# Designing a minibinder for a PepSY domain-containing protein

The target, a PepSY domain-containing protein from Sneathiella: MYTKFMIIPFVAATTFSFSALASSVPPANSMALSDVLQSVERQFSPTYIDEVNWDDDGYWEVEYVDQYGSKREIKIDPITGDVRK

The starting design, a 92-residue minibinder: SKKLIRVRLVIEFADGKEYVLEGESRSSKDGILEIVKEFLIEVSKNEPGVRPISAKFEVETDGGDEEIVKILRRAFWSLLKKYLDKPPEEQQ

Computed backbone of the complex, before any changes:
Amino acid sequence: MYTKFMIIPFVAATTFSFSALASSVPPANSMALSDVLQSVERQFSPTYIDEVNWDDDGYWEVEYVDQYGSKREIKIDPITGDVRK
Amino acid sequence: SKKLIRVRLVIEFADGKEYVLEGESRSSKDGILEIVKEFLIEVSKNEPGVRPISAKFEVETDGGDEEIVKILRRAFWSLLKKYLDKPPEEQQ
């Protein structure tokens, strides 16, 4: 009998990224990741969102699949929630 | 002939820590969602007051069932919003 299980690293607080450099953090007064999710869902009604990531350039980057099945990548202003060019 | 559902969730926090849930199951989608919920609760306990800065959810099935993938991905984001990304604005 084969048993399937999921492994969750409970104490694996090892940072694999030395990227205090690479992961600038969002400003304290900016949208949280969940606010970004709500904004994208309201504006674009995606089939689903693949990824949300804080970009080094100072905005949220979102990858989603639109209602036609096409992958999109957009950048969201952290203060206003507007799509940046 | 139950469908195999594979999941991989990766969440990175502002302190540079990364949490991964990875596995596969022939369980119902409800069973998978309960495992994801328990994972997110545990991650939240390990990162009190720390902001997530990256989240990626991967879900696949053997049968190419796009409806179950859509349902699971939407549910994952809903659970993430519920358990991880709470502002500390209102404390009892």

In the starting complex, the binder's third strand paired with the target strand running from D50 to W54. The binder's second helix lay alongside, placing W77 against the target's L37, I49, E51 and V52. Structures were computed and binding effects judged from those models, with nothing measured.

## The loops, third strand and second helix

The mutant with F39V and D85E scored level with the starting design. Binder position 39, in the first helix, had no stable contact with either side chain. In a loop, D85 had hydrogen-bonded to the target's S34, and the longer glutamate also reached L33. However, the binder shifted and lost contacts elsewhere with the target's L33, L37 and Y48. Neither substitution was kept.

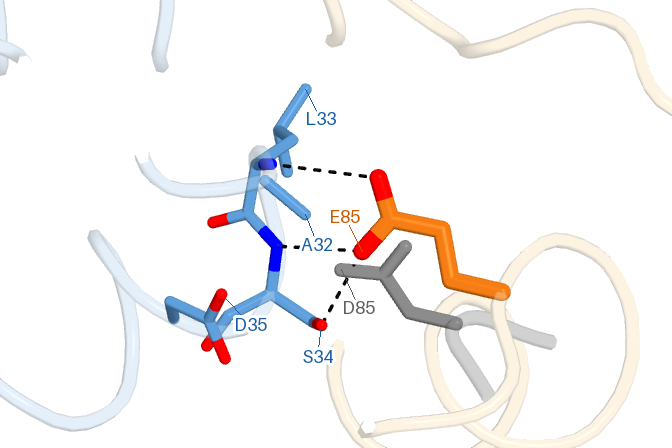
D85E near the target's L33 and S34, with the old side chain gray, the new one orange and target residues blue. Dashes in these pictures mark polar contacts in a single prediction; the description keeps to bonds found in a majority of the models.

V7W with A55I gave a poorer predicted binder. Position 7, in the binder's first strand, made no lasting contact before or after. In the third strand, I55 kept alanine's backbone hydrogen bonding to the target's V52 and added contact with L33. The binder moved, and its R73 lost a salt bridge to the target's D50. Either enlarged side chain could have been responsible.

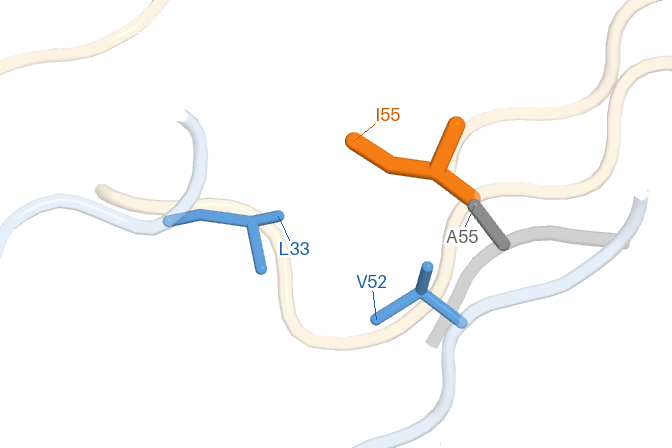
A55I beside the target's L33 and V52.

R51F was predicted to be tolerated, without a gain. This binder loop arginine had hydrogen-bonded to the target's S30 and the backbone of P26 and P27. Phenylalanine, unable to make those bonds, retained only the packing against P26, suggesting that they were dispensable. The starting design remained the running best.

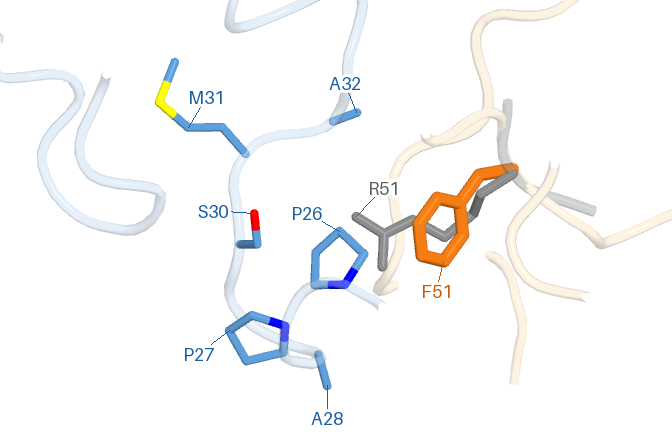
R51F with the target's P26, P27 and S30.

With R73M, the modelled interaction got much stronger. In the binder's second helix, R73 had rested against the target's Y48 and formed a salt bridge with D50, whereas methionine packed against both. The neighbouring R74 gained a salt bridge to the target's E41 and a hydrogen bond to the P46 backbone, and W77 reached L33, although a few other contacts lapsed. A flexible, uncharged side chain probably suited the aromatic Y48 and let the helix settle better. This mutant became the running best.

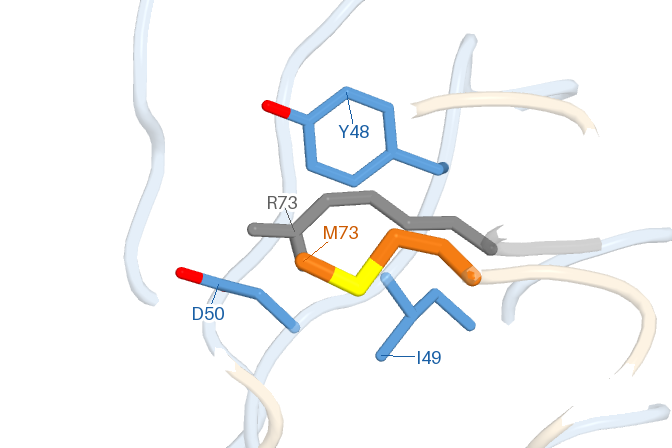
R73M beside the target's Y48 and D50.

## The first two strands and the strand pairing

Adding E12R and E47N produced a mutant expected to be a stronger binder. In the binder's first strand, E12 had made no stable contact, but the longer arginine hydrogen-bonded to the target's S23 and N53. Loop position 47 remained unengaged. The new bonds are a plausible explanation, although both substitutions removed negative charge near an acidic target strand and neither was tested alone. Both joined R73M in the running best.

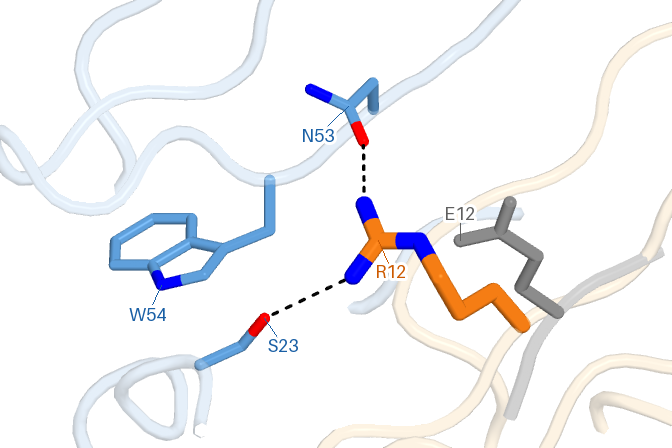
E12R with the target's S23, N53 and W54.

V20I left predicted binding essentially unchanged. Valine, in the binder's second strand, had only grazed the target's A13, while I20 showed backbone hydrogen bonding to T15. That bonding needs no particular side chain and apparently added little, so the substitution was dropped.

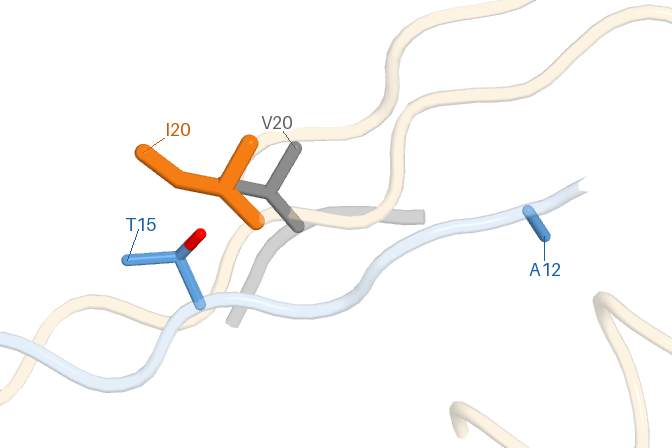
V20I near the target's A12 and T15.

The mutant carrying A55V and E58D scored below the running best. Like isoleucine earlier, V55 preserved the pairing with the target's V52 and touched L33. The binder's W77 lost contact with L33 and E51, and R74 lost its bond to the T47 backbone. Position 58, in the same strand, had no persistent contact either way, making crowding by valine the likelier cause.

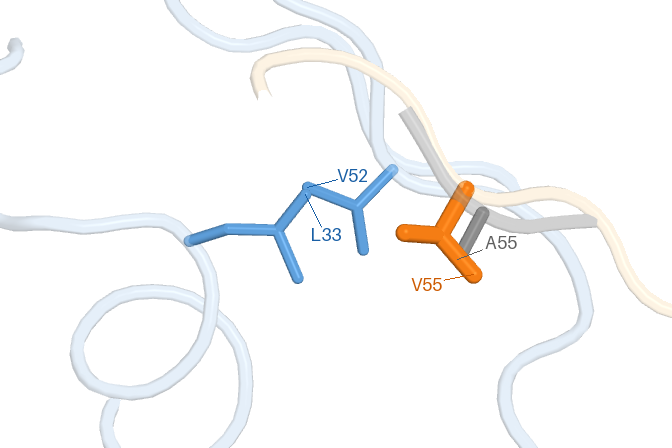
A55V, from the mutant with E58D, beside the target's L33 and V52.

Combined with N46K instead, A55V again gave a poorer predicted binder. Position 46, in the binder's first helix, engaged the target as neither asparagine nor lysine. V55 once more met the target's L33, while W77 lost L33 and E51. The same pattern with a different partner strengthened the suspicion that valine was too bulky here.

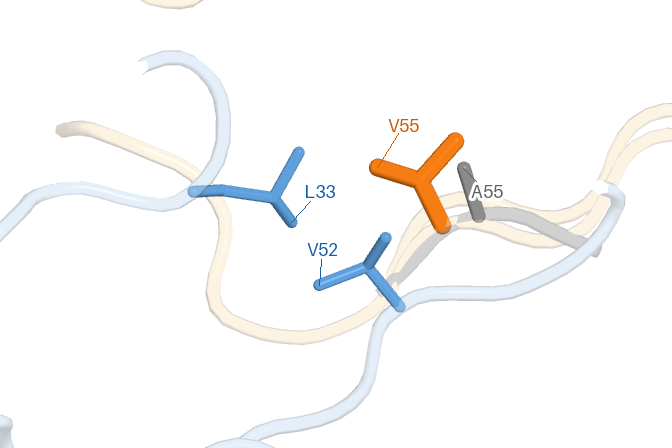
A55V, from the mutant with N46K, beside the target's L33 and V52.

E22S with R51E made no appreciable difference to the modelled interaction. In the binder's second strand, the previously unengaged position 22 now brushed the target's V11 and A12. Position 51 traded packing against the target's A32 for hydrogen bonds to S34, while K81 and D85 lost some of their hold on S34. W77 also lost L33, so that loss alone need not be costly. The running best stood.

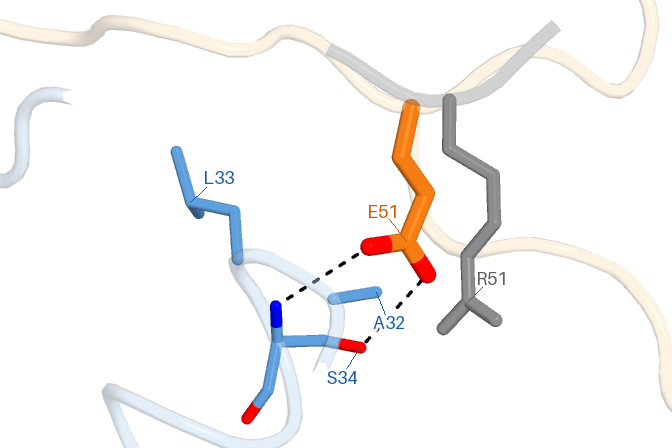
R51E near the target's A32, L33 and S34.

Y19F scored about the same as the running best and was not kept. Without its hydroxyl, this previously unengaged second-strand ring packed against the target's F16, while the binder's K17 lost contact with that residue. One contact seems simply to have replaced another.

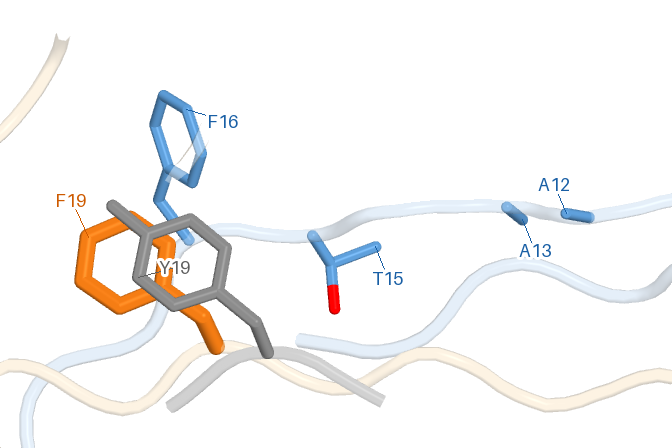
Y19F near the target's T15 and F16.

A55F, on its own, was predicted to be damaging. The ring packed against the target's L33 and V52, and the backbone pairing survived. Yet the binder's W77 lost L33, I53 lost P26, and R12 lost its bond to N53. This single substitution supported the inference from valine and isoleucine: extra bulk at position 55 gains local contact but disturbs the surrounding fit.

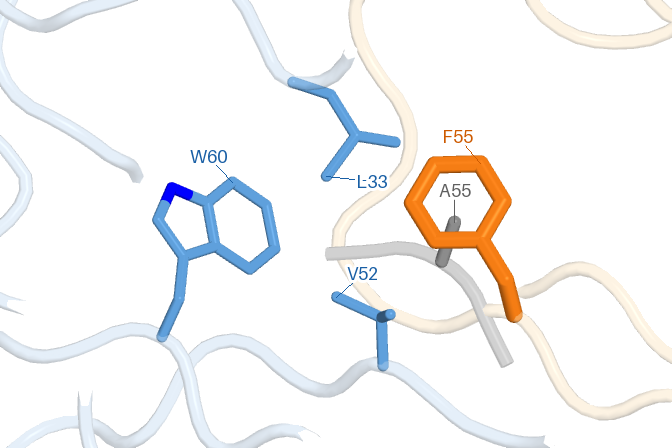
A55F among the target's L33, V52 and W60.

## The first helix and the ends of the paired strand

The modelled interaction got weaker with I35L and P52F. In the binder's first helix, position 35 switched from the target's F10 to F5. P52, just before the third strand, had skimmed the target's L33 and W60, whereas phenylalanine sat against L33. The binder shifted, losing contacts with F16, P26 and A32. Replacing a rigid proline may have unsettled the loop, but the two effects could not be separated.

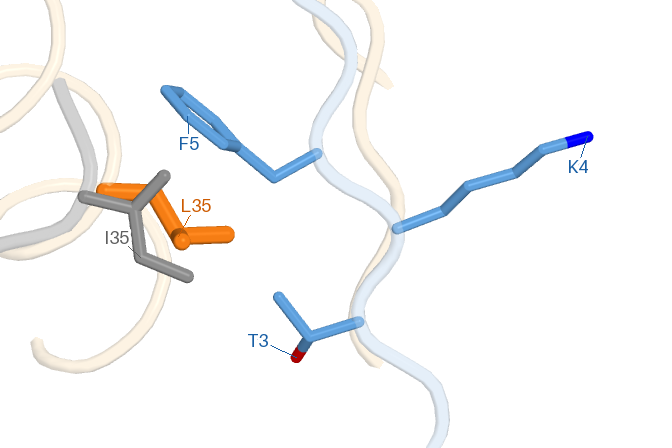
I35L near the target's T3, K4 and F5, with the old binder laid onto the new pose.

The mutant with I35V and I53Y was expected to be a weaker binder. V35 retained contact with the target's F10. In the third strand, I53 had packed against the target's P26 and paired with the W54 backbone. Tyrosine kept both and added packing against V25 and W54, but the binder's R12 lost its bond to N53. The larger ring may have fitted poorly despite touching more of the target.

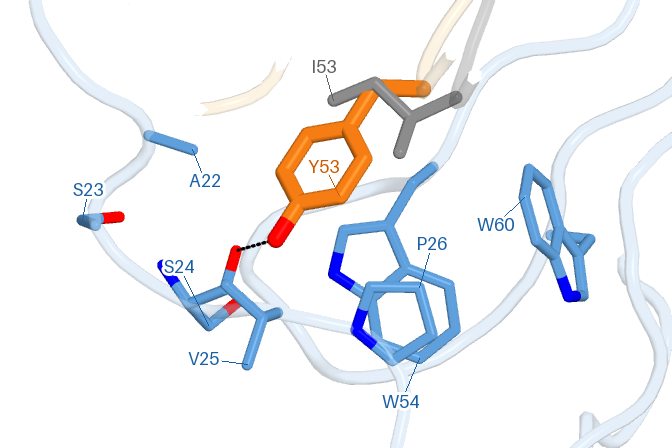
I53Y with the target's V25, P26 and W54.

I35Q was predicted to be neutral and was not carried forward. The polar glutamine gave up isoleucine's contact with the target's F10 at no evident cost. That suggested position 35 mattered little, casting more suspicion on P52F and I53Y in the preceding mutants.

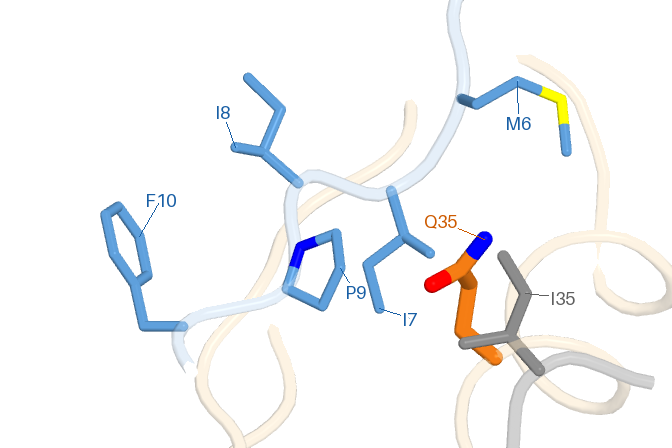
I35Q near the target's I8, P9 and F10.

Alone, I53M scored below the running best. Methionine preserved the contact with the target's P26 and the pairing with W54, and also packed against W54. The contacts do not explain the decline. One possibility is that isoleucine, branched close to the backbone, supports a strand better than methionine or tyrosine does.

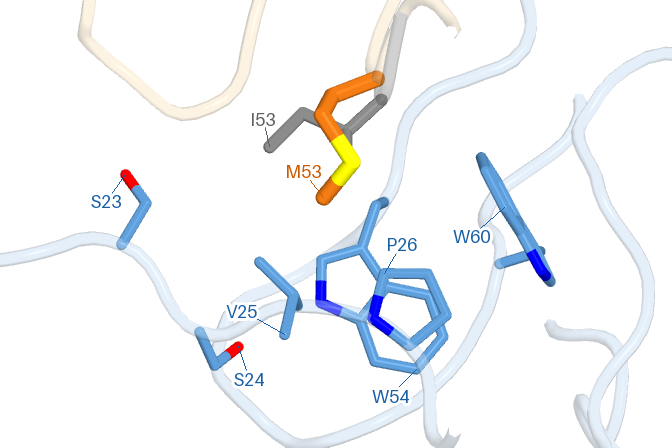
I53M beside the target's P26 and W54.

E22F together with I53M was also predicted to be damaging. Binder position 22 held no stable contact before or after. M53 again paired with and packed against the target's W54, but the binder shifted and this residue no longer touched P26. Since I53M had been unfavorable alone, it could account for the outcome.

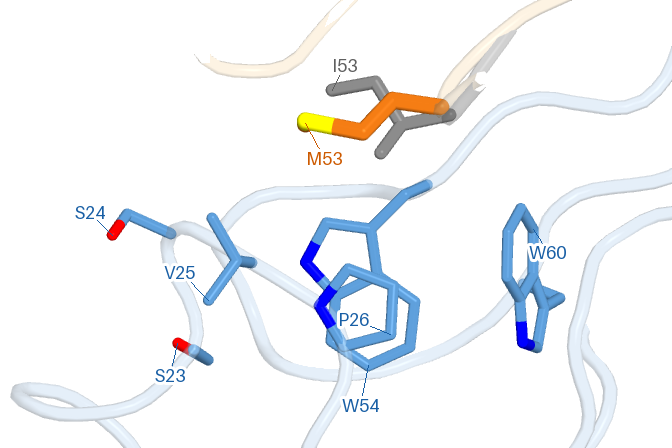
I53M, from the mutant with E22F, near the target's P26 and W54.

With I35E and F57L, predicted binding held steady. Glutamate still lay against the target's F10, and L57, in the binder's third strand, kept phenylalanine's backbone hydrogen bonding to D50. Because that interaction runs through the main chain, the ring was apparently unnecessary. Neither substitution was retained.

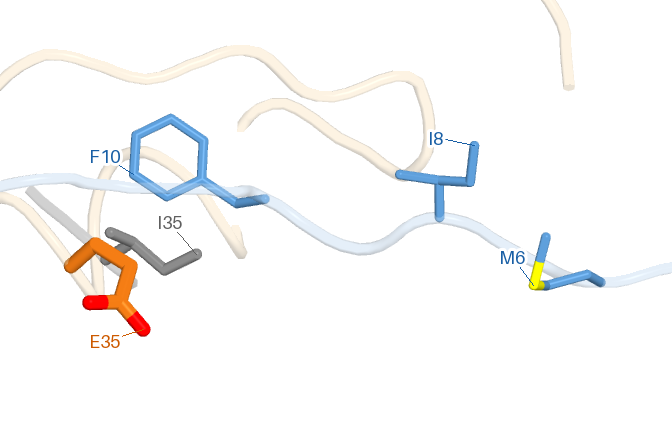
I35E near the target's M6, I8 and F10.

## The whole interface

The best design carried E12R, E47N and R73M. It was a far better predicted binder than the starting design, and its interface was modelled with confidence.

Its sequence: SKKLIRVRLVIRFADGKEYVLEGESRSSKDGILEIVKEFLIEVSKNNPGVRPISAKFEVETDGGDEEIVKILMRAFWSLLKKYLDKPPEEQQ

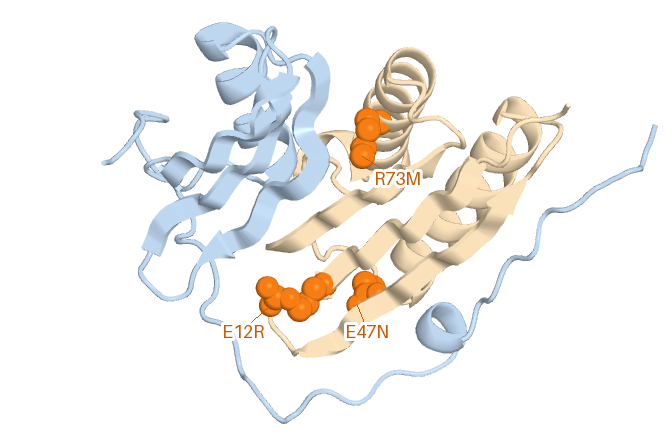
The final complex, with the target pale blue, the binder pale orange and side chains that differ from the start as orange spheres.

The predictions favor a binder whose positions 53, 55 and 57 pair through the backbone with the target's W54, V52 and D50. Isoleucine suited position 53 and the small alanine suited 55, while 57 accepted leucine as well as phenylalanine.

On the adjoining helix, they favor methionine over arginine at 73, against the target's Y48 and D50. In the best model, the binder's R74 paired with the target's E41, W77 spread across L33, L37 and I49 through V52, and K81 and D85 met S34, although R74, W77 and K81 were never varied. Arginine at 12, reaching the target's S23 and N53, was favored in combination with asparagine at 47.

Binder positions 19, 20, 35 and 51 accepted several changes without predicted benefit. The models argue against enlarging A55, replacing I53 with methionine or tyrosine and, less certainly, exchanging P52 for phenylalanine. Along the paired strand, extra hydrophobic contact repeatedly accompanied weaker predicted binding, so preserving the fit appeared to matter more than touching more of the target.